Engineer: The target is a GrdX family protein from Zhenpiania hominis: MCYMIITNNPEVERYVKRKKKQFIVSKRNGTVKEVVMETRRLLMEGWSLVCDPLGGRKERANPYLTVVVGRNGTLESITCDVLRVEQLLDIYYRNRSYLEGLSERQRMDYSAIDCSLTCGALDKL

The starting binder is a nanobody, numbered sequentially along its chain: QVQLVESGGGLVQAGGSLRLSCAASGSDLSTSLMGWYRQAPGKQRELVAAILGGVNIRYADSVKGRFTLSRDNAKNTVYLQMNSLKPEDTAVYYCNVVSGKQYWGQGTQVTVSS

Modelled complex:
Amino acid sequence: MCYMIITNNPEVERYVKRKKKQFIVSKRNGTVKEVVMETRRLLMEGWSLVCDPLGGRKERANPYLTVVVGRNGTLESITCDVLRVEQLLDIYYRNRSYLEGLSERQRMDYSAIDCSLTCGALDKL
Amino acid sequence: QVQLVESGGGLVQAGGSLRLSCAASGSDLSTSLMGWYRQAPGKQRELVAAILGGVNIRYADSVKGRFTLSRDNAKNTVYLQMNSLKPEDTAVYYCNVVSGKQYWGQGTQVTVSS
């Protein structure tokens, strides 16, 4: 299976390039929005979500987002997957004030959390 | 709150054409996924065609080459041009928009007689 990782998290990019070289990383500069926009484009190009980006935790806000897609998308997966990533963007926007006010130290902590979740998800692939 | 109004369904002979319209209101949906599903009696609802933005379009294999999806972002409207219609295209056609959640139209009946 061909996989791609879309992320705005530099810790994830570094981890994947060092420890999980079989995966392709698409690093987005910016917020959760840029990750969601690129993911939606890929979902229309035959990719599908292969991991729950929240790891089963709803309403969890993070300035970083990592999405894993595989090249096994079907017509039927498009709407469901787009809905899922739109929900992530909604979580970000509902918490934007708080997330944009984070200190650099706090942003580093959120980056580490996202990377830890990503590492766990990739180990199951 | 998004509202969807479908039109253009009807009765047509096999080989004929219909044009479905779905007008969306309530917010700017120019970057949203919009599309058409259909549901025949006794069948599950299936995606027929979807467009993301202005150029990313996917079609069900059963309609490729016969149906054309297009979008007028200024009017928040998508169109489904259905040519070379077959009896198996008979279904209720539903407009769908994904913008934070799914929004559905009321459905428009398409009936293709042999």

Analyst: Every structure and outcome here is computed by comparing predicted interfaces, and none is measured.

Engineer: The first round makes T31->G and S32->Y in the binder's CDR1, N56->L in CDR2 and V98->I in CDR3. T31's backbone hydrogen-bonds to target R40, which S32 grazes. N56 rests on target M44, and V98 on V82 and L83.

Analyst: This is a predicted gain, and the variant becomes the incumbent. G31 keeps the backbone bond. Y32 reaches target E86, L56 adds R41, and I98 adds T79 and E86, although binder L33 loses target I78. Larger nonpolar surfaces probably cover more of the target's helices, but no single mutation can take the credit.

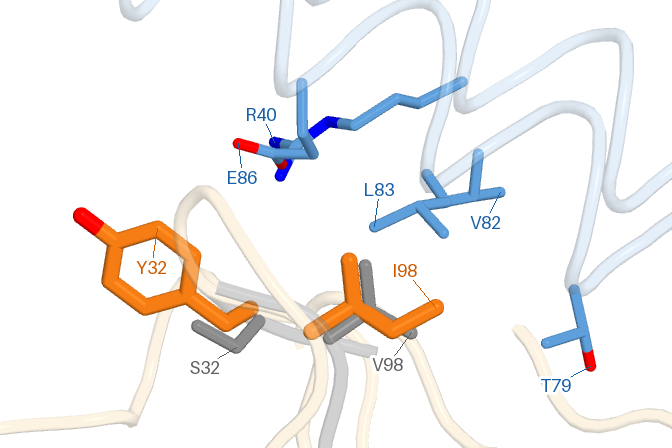
V98->I and S32->Y near target R40, V82, L83 and E86, with old side chains gray, new ones orange and target residues blue. Throughout, dashed lines are the polar contacts of just the one model drawn; only those that persist from model to model count as bonds in the text.

Engineer: What about L52->M and Y59->F in CDR2? L52 sits against target R40 and M44, while Y59 brushes L75.

Analyst: The pair brings a predicted loss. Both replacements keep the same partners, so the contacts don't explain it.

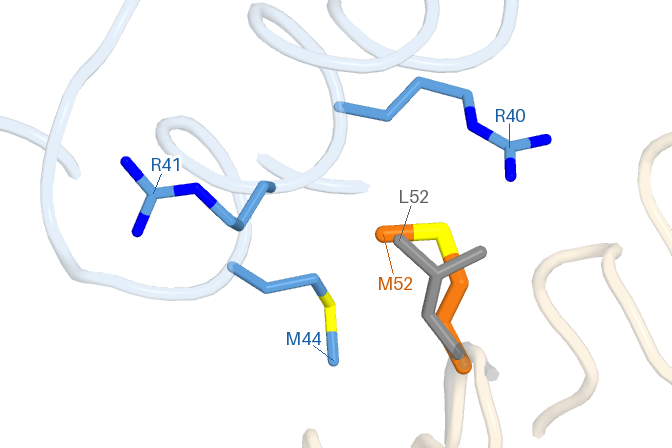
L52->M beside target R40, R41 and M44.

Engineer: Suppose that leucine on target R40 and M44 changes by L52->V, along with G100->T in CDR3. G100 lies at the fringe of target L83, E86 and Q87.

Analyst: A large loss is predicted, with no reliable placement of the binder. Valine may be too short to reach M44, or threonine may restrict a loop that needs glycine's flexibility.

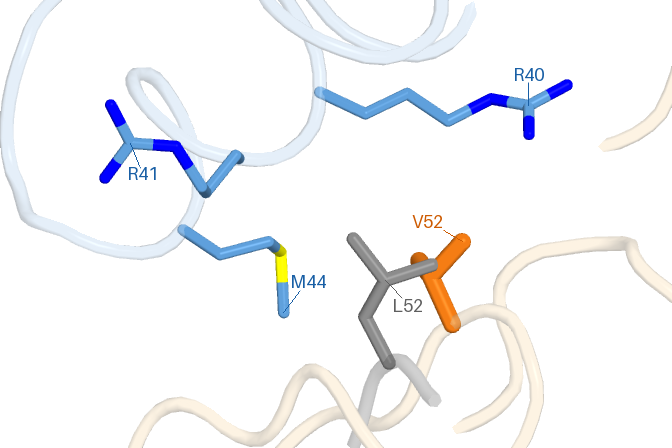
L52->V beside target R40, R41 and M44.

Engineer: Now R58->I in CDR2 with I98->F. R58 hydrogen-bonds to the backbone of target M44 and leans on M44 and I78. I98 covers target T79, V82, L83 and E86.

Analyst: The predicted loss is large, and the docking becomes uncertain. Isoleucine's side chain cannot donate that hydrogen bond, and a rigid ring at 98 may fit poorly against the helix. Either could be responsible.

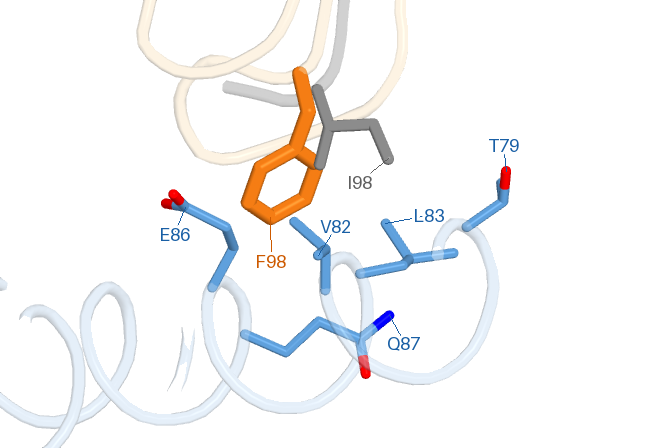
I98->F overlaid on the earlier pose, with target T79, V82, L83 and E86.

Engineer: Take G31->L, L52->H, Y59->F and G100->K together. G31 bonds to target R40, L52 contacts R40 and M44, Y59 skims L75, and G100 skims L83, E86 and Q87.

Analyst: They give a large predicted loss and no trustworthy pose. Histidine brings polarity to a nonpolar contact, and both glycines acquire bulky side chains, but these possible causes can't be separated.

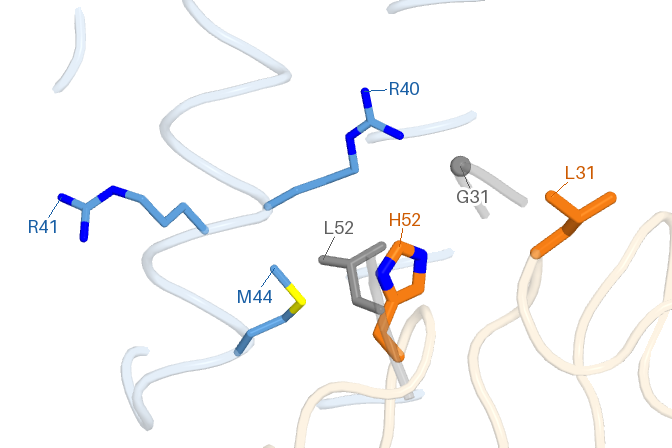
L52->H and G31->L near target R40, R41 and M44.

Engineer: How do L52->I and I98->H fare? L52 lies on target R40 and M44, and I98 on the patch around V82 and L83.

Analyst: The binder has no dependable position, a large predicted loss. Isoleucine branches closer to the backbone than leucine, which could alter the fit, while histidine may be too polar for V82 and L83.

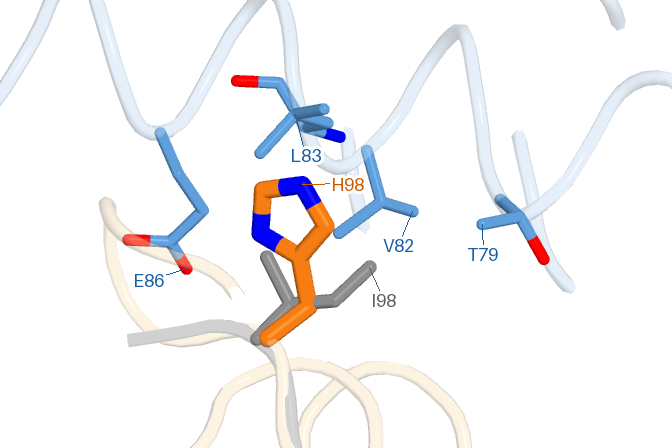
I98->H superimposed on the earlier pose, with target T79, V82, L83 and E86.

Engineer: This round combines L33->F in CDR1 with R58->L, Y59->F and G100->H. L33 touches target M44 and V82, and R58 holds M44 and I78. Y59 is marginally near target L75, as G100 is near L83, E86 and Q87.

Analyst: The net result is a predicted loss. F33 adds target I78, and H100 makes a backbone hydrogen bond to Q87 and packs against Q87 and D90. However, L58 trades its bond and packing for target L75, F59 has no stable contact, G31 loses R40, and Y32 loses E86. The new contacts apparently don't repay those surrendered.

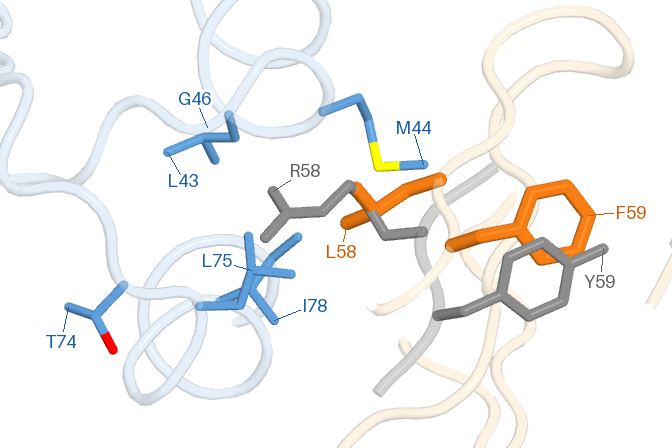
R58->L and Y59->F near target M44, L75 and I78.

Engineer: Consider A50->S, I51->L and R58->F in CDR2, plus Q102->N in CDR3. A50 and I51 only graze target M44, R58 bonds to its backbone, and Q102 rests on target L83.

Analyst: These come out as a large predicted loss, with the pose unresolved. Phenylalanine cannot replace arginine's hydrogen bond, and the shorter asparagine may miss L83, though neither mutation is isolated.

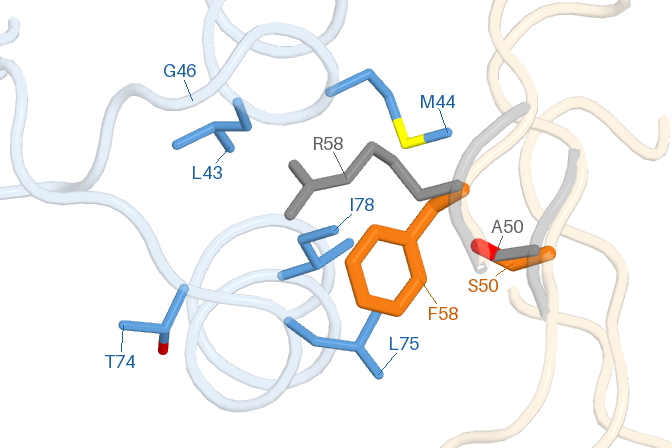
R58->F and A50->S laid onto the earlier pose, near target M44, L75 and I78.

Engineer: And R58->Q with I98->L? The arginine engages target M44 and I78, and the isoleucine spans T79, V82, L83 and E86.

Analyst: No convincing complex emerges, so the predicted loss is large. Glutamine can donate a hydrogen bond but is shorter and uncharged, so arginine's reach or charge may matter. The different branching at 98 could also be responsible.

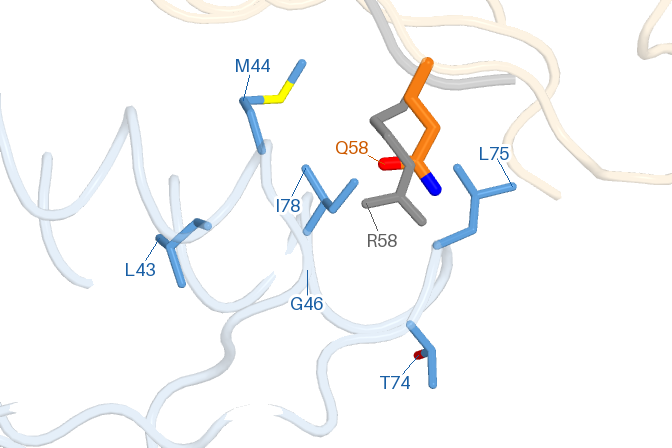
R58->Q placed on the earlier pose, near target M44, L75 and I78.

Engineer: Next are G53->T in CDR2 and S99->M in CDR3. Neither original residue touches the target consistently.

Analyst: They yield a predicted gain, and both pass into the new incumbent. T53 still makes no regular contact and M99 just brushes target E86, while binder L56 picks up target E45. An indirect effect on loop shape is plausible, but the contacts explain little.

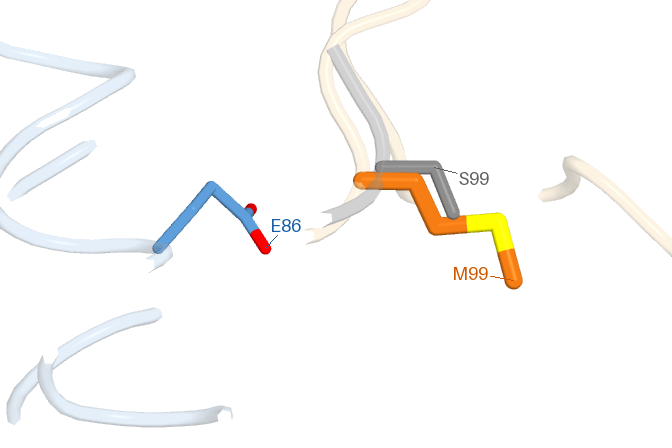
S99->M near target E86.

Engineer: What happens when L52->I is paired with I98->L? L52 meets target R40 and M44, and I98 meets T79, V82, L83 and E86.

Analyst: These swaps between isomers produce a large predicted loss. I52 keeps both partners, but L98 drops target V82 and E86. Binder Q102 gains target T79, while L56 loses E45. Side-chain shape seems to matter beyond hydrophobicity, although either swap could carry the cost.

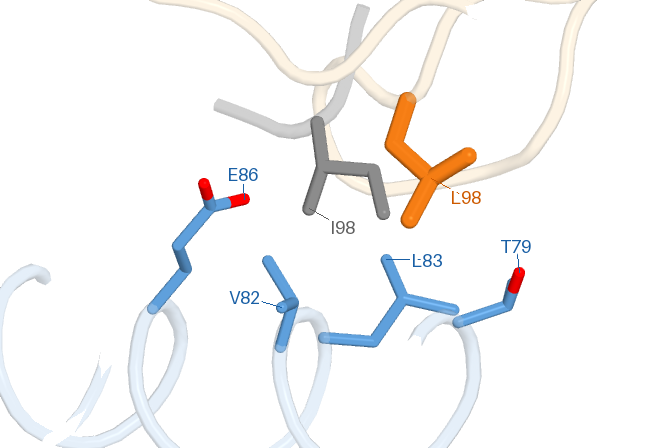
I98->L against target T79, V82, L83 and E86.

Engineer: In CDR1, take G31->P and Y32->M. G31 has the backbone bond to target R40, and Y32 lies against E86.

Analyst: The prediction is a large loss. M32 retains target E86, but P31 loses R40, L33 leaves M44 and V82, and L56 leaves R41. Binder R58 gains a backbone bond to target L43 and contacts with G46 and L75. Proline's constrained backbone may reshape CDR1 and shift the whole binder.

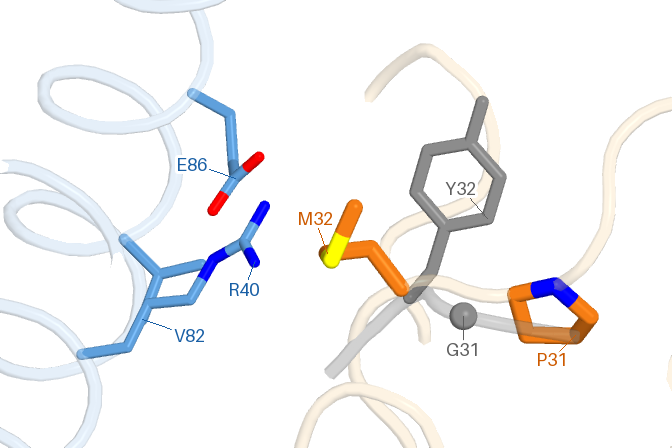
Y32->M and G31->P near target R40, V82 and E86, with the old binder laid onto the new pose.

Engineer: Then come L33->V, A50->L, I51->F and I98->D. L33 contacts target M44 and V82, A50 and I51 skirt M44, and I98 covers T79, V82, L83 and E86.

Analyst: That set leaves the docking in doubt, for a large predicted loss. Aspartate would put a negative charge against nonpolar residues and near target E86. Shortening residue 33 or crowding 50 and 51 could contribute too.

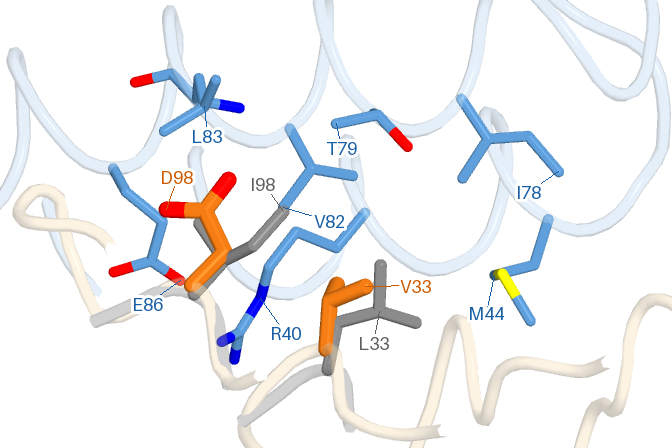
I98->D and L33->V overlaid on the earlier pose, with target M44, V82, L83 and E86.

Engineer: What of G31->Y and A50->E? G31 bonds to target R40 through its backbone, and A50 lightly touches M44.

Analyst: A large predicted loss follows, without a credible pose. Glutamate may bury a charge beside target M44 and I78, or tyrosine may disturb the CDR1 backbone.

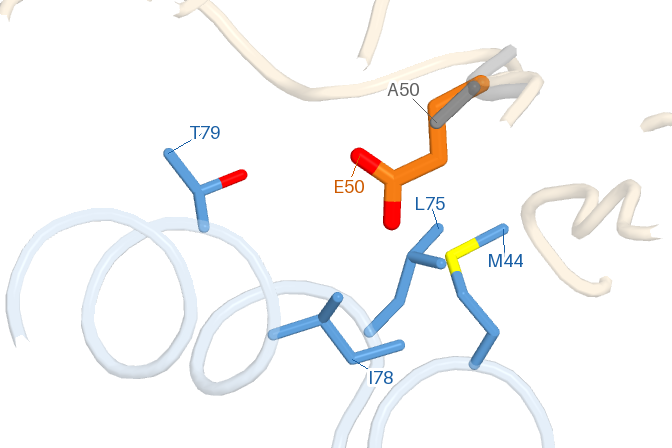
A50->E near target M44, L75, I78 and T79.

Engineer: In CDR3, how about I98->V and K101->N? I98 lies across target T79, V82, L83 and E86, and K101 grazes L83.

Analyst: The prediction is essentially unchanged, so the incumbent stays. V98 keeps only target V82 and L83, and N101 still grazes L83. Unless asparagine compensates, those two nonpolar contacts seem to supply most of what position 98 offers.

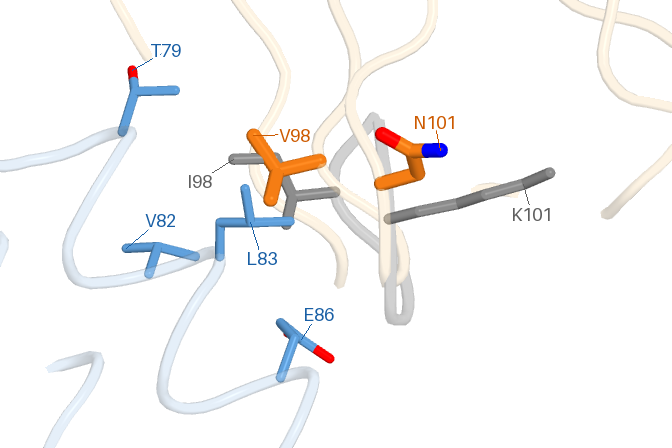
I98->V and K101->N near target T79, V82, L83 and E86.

Engineer: Now V55->S in CDR2 with I98->M. V55 has no lasting target contact, while I98 touches target T79, V82, L83 and E86.

Analyst: The outcome is a predicted gain, making this the incumbent. M98 covers target T79, V82 and L83 but not E86, S55 stays off the interface, and binder Y32 adds target R40. Flexible methionine may mold to the helix, and serine may suit an exposed position, but their contributions aren't separated.

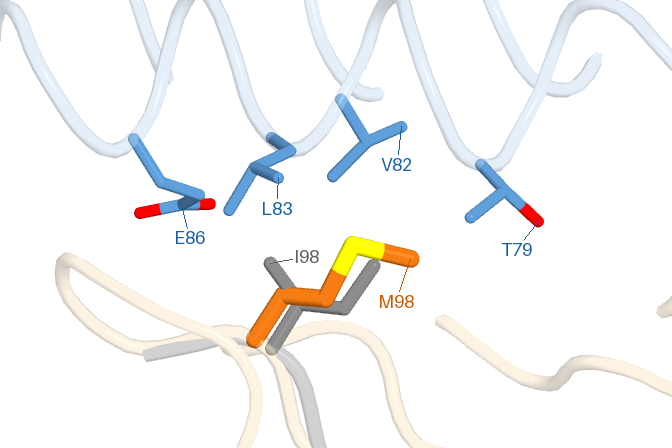
I98->M against target T79, V82, L83 and E86.

Engineer: Which design is best overall?

Analyst: That one, with a confidently modelled interface and a large predicted gain over the start. It carries T31->G, S32->Y, G53->T, V55->S, N56->L, V98->M and S99->M.

Its sequence is: QVQLVESGGGLVQAGGSLRLSCAASGSDLSGYLMGWYRQAPGKQRELVAAILTGSLIRYADSVKGRFTLSRDNAKNTVYLQMNSLKPEDTAVYYCNVMMGKQYWGQGTQVTVSS

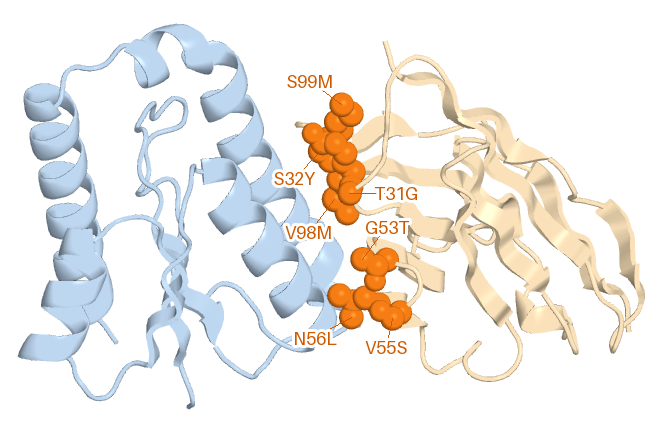
The final complex, with the target pale blue, the binder pale orange and side chains that differ from the start as orange spheres.

Engineer: What does this target want from a binder?

Analyst: The predictions favor nonpolar coverage of two helical stretches, supported by a few hydrogen bonds. On the first, target M44 is surrounded by binder L33, a small A50, L52 and R58, whose long side chain also bonds to M44's backbone. Target R40 takes a backbone bond from G31 and packing from Y32 and L52, while L56 covers R41 and E45.

On the second, target V82 and L83 suit methionine, isoleucine or valine at binder position 98, with L33 and Q102 alongside. Binder Y32 reaches target E86. The framework contributes too, though it was never varied: Y37 hydrogen-bonds to target T79, and L47 covers L75 and I78.

Every variant replacing binder L52, R58, G31 or G100 shows a predicted loss, as do those with charge or bulk at 50, or leucine, a ring or an acid at 98. Those mutations always came with others, so the predictions favor avoiding them without establishing the cost of any one.